The target is a HAD-IB family hydrolase from a Planctomycetia bacterium.

Target sequence: MQHKSNIAAFFDFDETLVSVNSSKIGFKWLYEHKMLTKGFILKVIITQFLNRKNIISEKRMADIMINFYKNKKLTDFEAGANEFYYDFLKPHLAPKIMERLEFHKKNGHILVIVSGSIRYYLEPAAKDLGIHHLVCTDLEEGTNGLLTGKAIGQVCIGNYKRELTLKLVDKLNIDLENSYAYGDNQADIPLLKLVGNPFAVEPTPTLKRIAQKNNWPILNYN

Starting minibinder sequence: PPIDNPDVDNFDFFHDLIVLALDRLDKWLNSDLPDDFPDKVRELSLREIEAFRRKHGLTPEQVEFFKQSIERVIEVARKLKAQ

The two are predicted to dock like this:
């Protein structure tokens, strides 16, 4: 069989595929299910504040947050992630973006979520939506079967996210010039610049300005 | 009306309480406000805790935890100010 270049569609998850930022809702859900404490919530809020003040980097903040998982079992989170997706995230799937997803399915395009979120958290959405690949954060397991509180490699943000995306592109022989990407904020710009068909989805003011300057289509959730 | 239902909106209140305290302390960090301004932030935060307790209910343990959380926030801000 002759090899053909593959076309992919890369989607950010939060505020792109789903119309909400799932972080606060996710922390509230974990708290209500006795899986985290108000003490940890306090730590997260303080850490976000220190990042806003440029006292700690985005990478350092991400490392502090994933340390939550240290000495926990991954299986303790997987069932809850499925319930959380169907109960809280699925109602917020963006209808206009679902139309784009169906377009890509009809054309046989490879569907990819690119996110800083953790694989277990994204898996229910990936399964429900027929996503072929997740470029995301993977949690490290120790030899004792417990999570170490660290990522395999790094948390999937910034330059590392781009690195992992390009590794997948190479592995799958993806034709970036004819491929698509969807994102909502300035953190998505490196991904949007990789493809020939970038889409800004309900963009932040910074991304909106860049999308207008570069004539990138702008989509609403509806 | 059940004023002693301590878990109703408790998470959202705690989250917003801490964010508001940090926003006030951020103004202090970036201005010429007096060195004792965090004491005013504590006073305002305590009034917010009491108002929520009266309207929605909080256990004594919850009130104490919220107060201690405000002290931790102030401690962080004082350390940053001291450089």

All the structures and binding effects described here come from computation, and none has been measured.

What is the expected binding outcome of D16E in the binder? Probably diminished binding compared with the reference, the best design so far, which here is the starting one. D16, on the binder's first helix, forms a salt bridge with target K24, whereas glutamate only grazes that lysine. The charge is the same, so the extra length may misplace it. D16 stays.

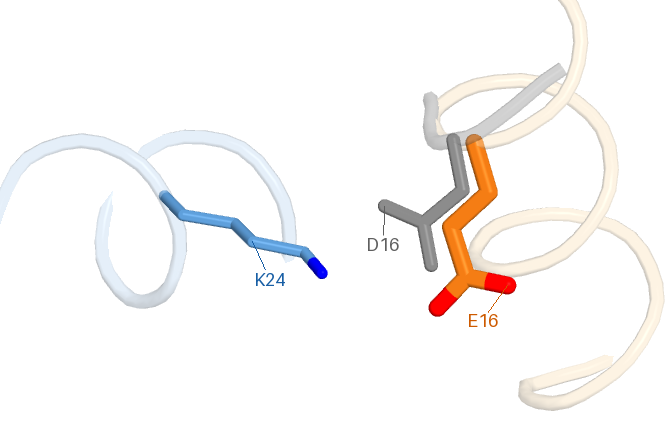
D16E beside target K24, with the old side chain in gray, the new one in orange and target residues in blue. Here and below, any dashes link polar atoms that lie close in one sampled model; only those that persist from model to model count as bonds in the text.

What happens to binding if we go with L22E? It is predicted to get much weaker. L22, on the first helix, rests against target I45 and F49, and with glutamate there the binder has no reliable placement. A charge is probably costly against this oily surface, so the leucine remains.

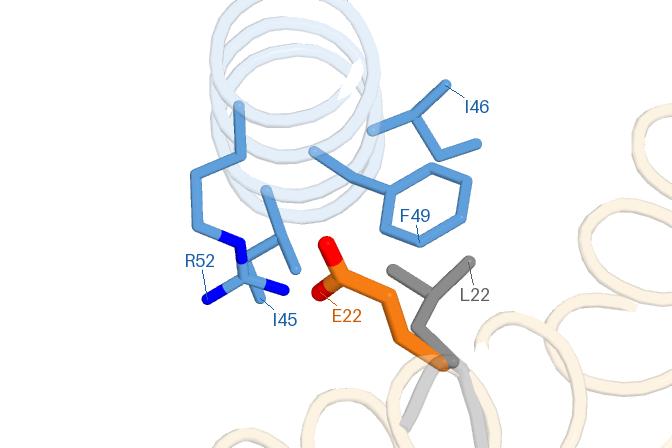
L22E, laid onto the earlier design's pose, with target I45, I46, F49 and R52.

Should F11L go into the next round? No; it seems to undermine predicted binding severely. F11, on the first helix, nestles among target F27, K28, Y31 and I41, while the leucine candidate finds no dependable fit. Leucine is also hydrophobic, which suggests that the ring's size and flat face matter.

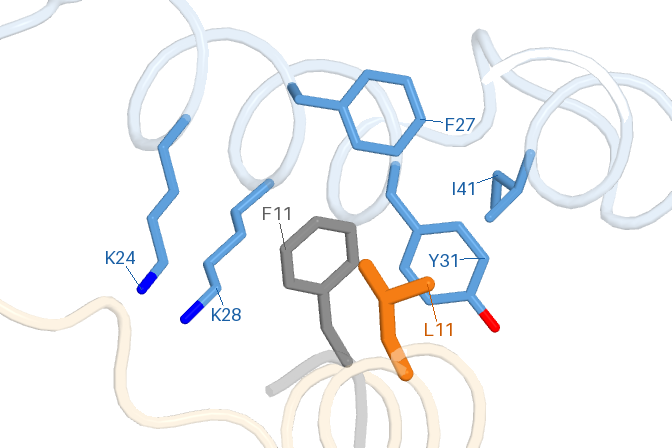
F11L with target K24, F27, K28, Y31 and I41.

Does F65Y leave the target bound more firmly than the reference does? No, far less firmly in the prediction, so it is dropped. F65, on the binder's third helix, lies against target K38 and G39. With tyrosine, the arrangement of the complex becomes uncertain, perhaps because the longer ring side chain, with its added hydroxyl, is hard to accommodate.

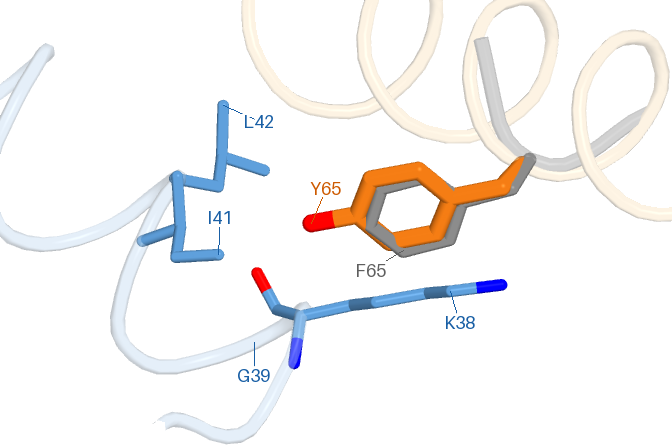
F65Y with target K38, G39, I41 and L42.

Is V76E harmful or helpful? Harmful to predicted binding, apparently. V76, on the third helix, sits against target I46, which glutamate hardly reaches. The replacement probably gives up a hydrophobic contact without offering the new charge a partner, and valine is kept.

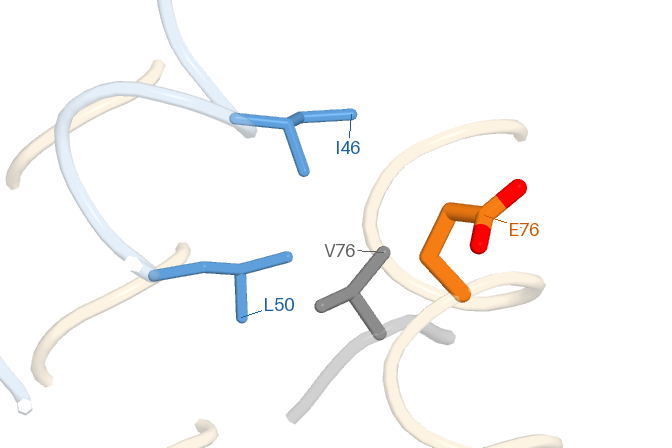
V76E with target I46 and L50.

Is binding to the target diminished in the N30L candidate? Yes, greatly, according to the prediction. N30, on the first helix, hydrogen-bonds to target K53. Leucine's side chain cannot make that bond, which may be why no convincing complex emerges. N30 stays.

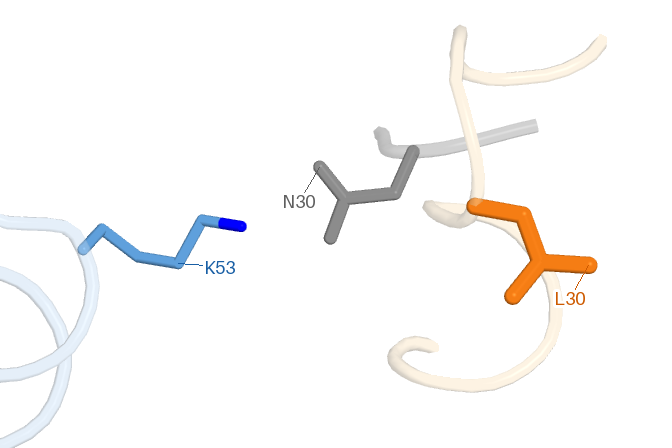
N30L, laid onto the earlier design's pose, with target K53.

What is the expected binding outcome of F65E? Probably unchanged binding, so the reference stands. Glutamate on the third helix keeps the phenylalanine's contact with target K38 but loses the one with G39. A ring is evidently not essential here: a flexible, acidic side chain may settle beside the lysine where the rigid tyrosine could not.

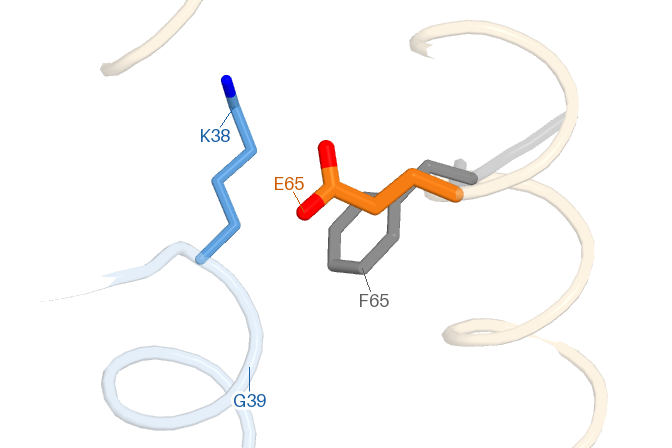
F65E with target K38 and G39.

What happens to binding if we go with R72W? Predicted binding falls sharply, and arginine is retained. R72, on the third helix, leans on target L42, presumably through its flexible hydrocarbon stem. The tryptophan candidate has no trustworthy bound position, possibly because its broad rings cannot adapt to the same space.

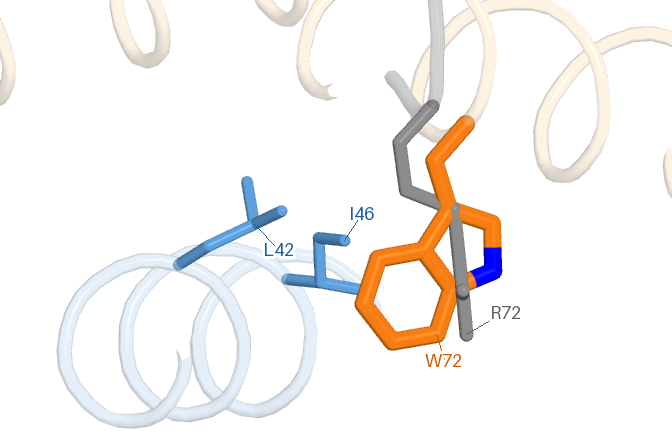
R72W with target L42 and I46.

Should D16K go into the next round? No; it is predicted to weaken binding. The replacement puts a positive charge on the first helix where aspartate paired with target K24, and the binder's placement becomes doubtful. Repulsion is a plausible contributor, but since glutamate also fares worse, aspartate's short reach seems to matter along with its charge.

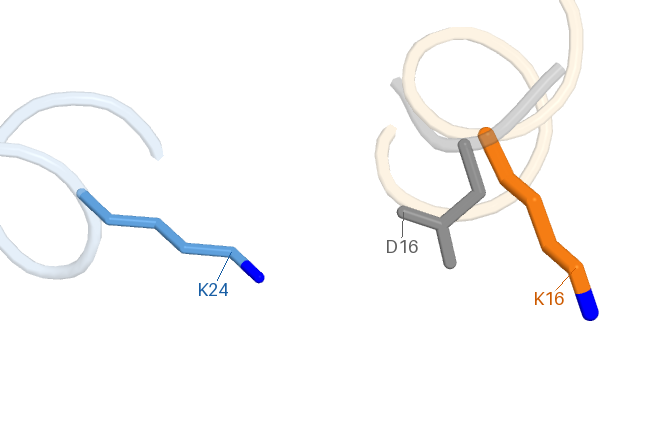
D16K with target K24.

Does F14L leave the target bound more firmly than the reference does? No, the modelled binding is much less firm. F14, on the first helix, covers target K38, I41 and L42, and the leucine candidate lacks a well-defined fit. As at position 11, a smaller hydrophobic side chain seems unable to stand in for the ring, which stays.

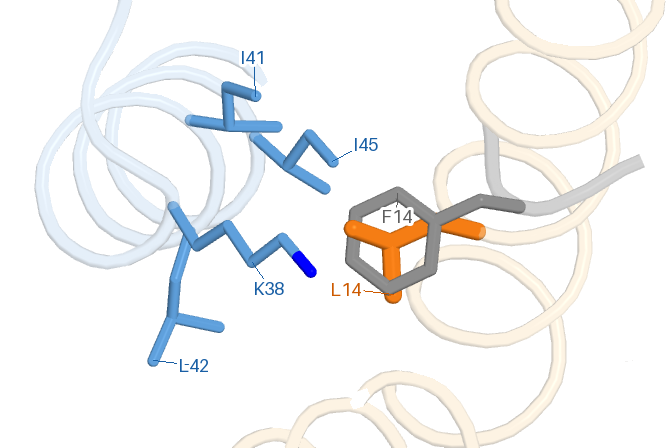
F14L with target K38, I41, L42 and I45.

Is F66L harmful or helpful? Very harmful, the prediction suggests, so F66 is kept. This third-helix residue touches target K38, and with leucine no reliable complex appears. That modest contact hardly explains so large a loss; the ring may also support the binder's own fold.

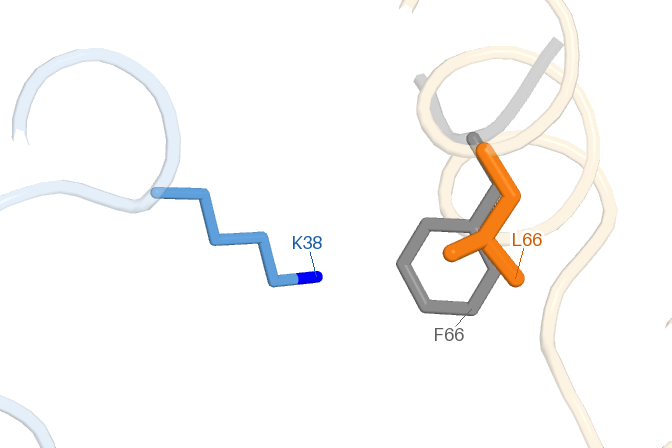
F66L with target K38.

Is binding to the target diminished in the L80Q candidate? No; it is predicted to be enhanced, and this candidate becomes the reference. Near the end of the third helix, glutamine rests against target L50 and I55 just as leucine does. Far away, binder D7 gains a hydrogen bond to target Y31. The local contacts do not explain the gain, though a polar tip may suit the edge of the interface.

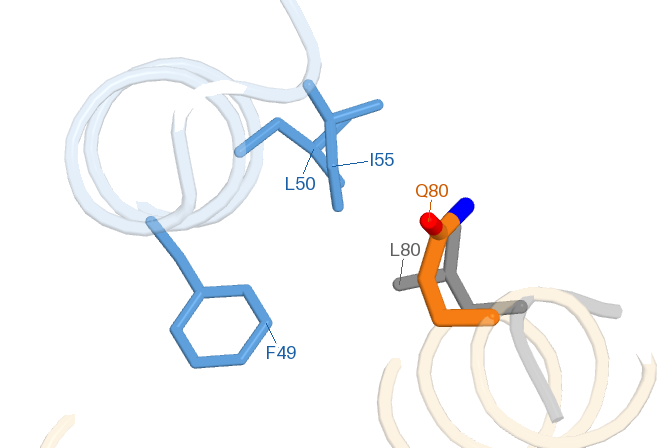
L80Q with target F49, L50 and I55.

What is the expected binding outcome of H15Q? Probably greatly diminished binding. H15, on the first helix, lies against target K24 and I45, while glutamine leaves the binder without a credible placement. A flat ring may be what this spot needs, and histidine stays.

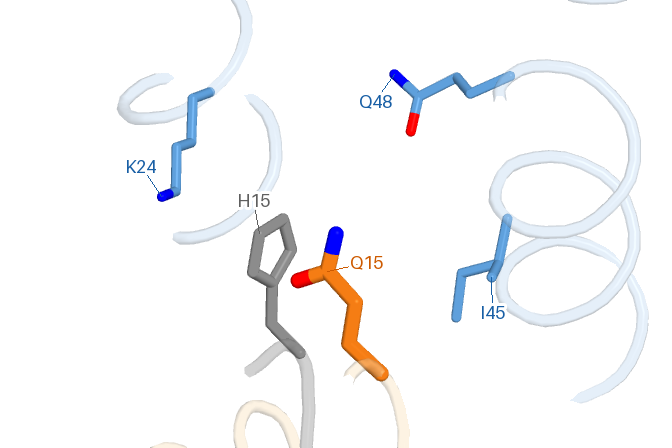
H15Q with target K24, I45 and Q48.

What happens to binding if we go with Q80M? It gets weaker in the prediction, so Q80 remains. Methionine keeps the contact with target I55 but trades L50 for F49 and K53. Glutamine has now outperformed both leucine and methionine, suggesting that this end of the third helix prefers a polar group to more hydrophobic surface.

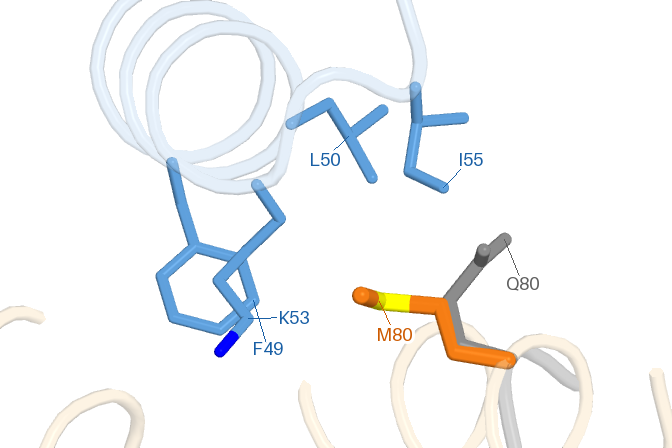
Q80M with target F49, L50, K53 and I55.

Should D7G go into the next round? It is optional; predicted binding seems unaffected, and the reference keeps D7. From the loop before the first helix, this aspartate touches and hydrogen-bonds to target Y31 and forms a salt bridge with target K38. Glycine makes no lasting contact, so those interactions appear dispensable. That also casts doubt on the D7 hydrogen bond as the reason for the L80Q gain.

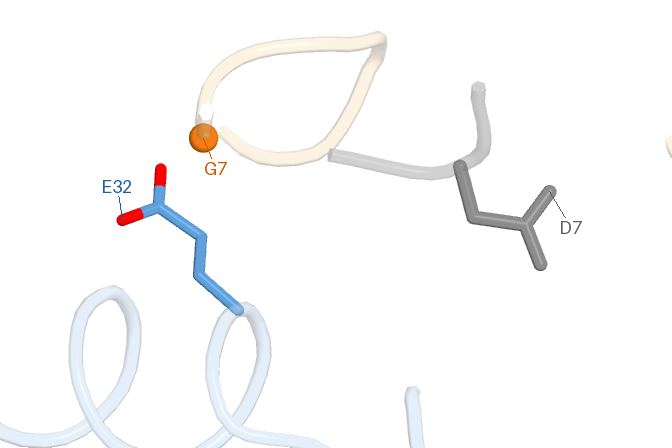
D7G, with the old binder laid onto the new pose, and target E32.

Does N10E leave the target bound more firmly than the reference does? Yes, more firmly in the prediction, and it joins L80Q in the new reference. N10, early in the first helix, hydrogen-bonds to target K38. Glutamate lies along that lysine, forms a salt bridge with it and hydrogen-bonds to target Y31, so both charge and reach probably help. The neighboring loop changes partners too: binder D9 gains a salt bridge with target K28, while binder D7 lets go of Y31 and binder V8 leaves target E32.

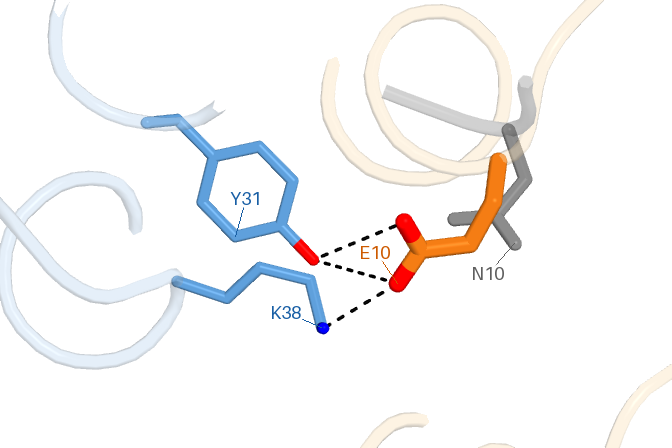
N10E with target Y31 and K38.

Is P2D harmful or helpful? Neither, apparently, for predicted binding. Position 2 lies in the binder's opening loop, where neither proline nor aspartate holds any persistent contact with the target. The added charge seems to have nothing to act on, and the reference is unchanged.

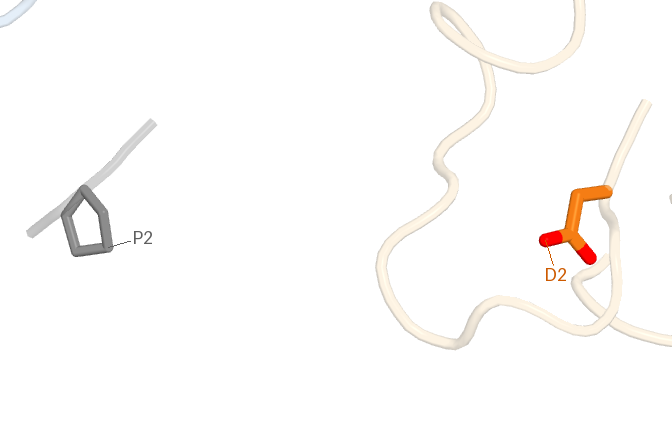
P2D, with the old binder laid onto the new pose and no target residue close enough to be drawn.

Is binding to the target diminished in the H15W candidate? No, it is predicted to be about the same, so H15 is retained. Tryptophan keeps histidine's contacts with target K24 and I45 and extends to F27 and I41, while binder D23 picks up a salt bridge with target R52. Set beside H15Q, this supports a preference for a ring here, although the extra contacts bring no clear benefit.

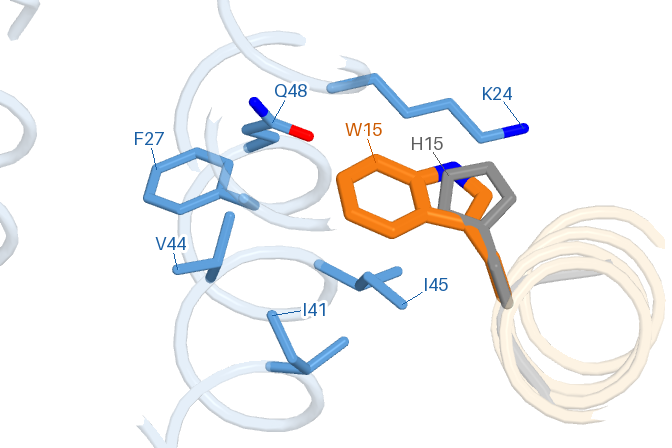
H15W with target K24, F27, I41, V44, I45 and Q48.

The best design overall carries L80Q and N10E. It is predicted to bind far better than the starting design, with a confidently modelled interface.

Final minibinder sequence: PPIDNPDVDEFDFFHDLIVLALDRLDKWLNSDLPDDFPDKVRELSLREIEAFRRKHGLTPEQVEFFKQSIERVIEVARKQKAQ

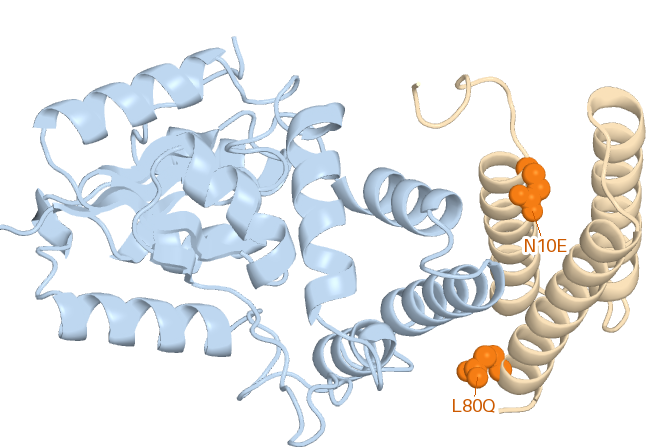
The whole final complex, with the target in pale blue, the binder in pale orange and the side chains that differ from the start as orange spheres.

The predictions favor a binder that lays two helices over the target's mostly helical, hydrophobic surface. On the first helix, they favor phenylalanine at 11 against target F27, Y31 and I41, phenylalanine at 14 against I41 and L42, a ring at 15 between K24 and I45, and leucine at 22 against I45 and F49. On the third, they favor keeping F66 by target K38, the flexible R72 by L42 and the nonpolar V76 by I46. Binder I18, S69 and V73 also line this surface but are untested.

Around that core, the target's lysines are best met by acidic or hydrogen-bonding side chains of suitable length: glutamate at 10 for K38, asparagine at 30 for K53, and aspartate at 16, although its bridge to K24 is not seen in the final model. The untested D12 pairs with target K24 and K28, and D26 with K53. Glutamine is preferred at 80, beside target I55, while positions 2 and 7 tolerate the replacements tried and 65 accepts glutamate.

The predictions argue against acids facing the hydrophobic patch, lysine facing target K24, leucine in place of the rings at 11, 14 and 66 or the amide at 30, and extra bulk such as tyrosine at 65 or tryptophan at 72.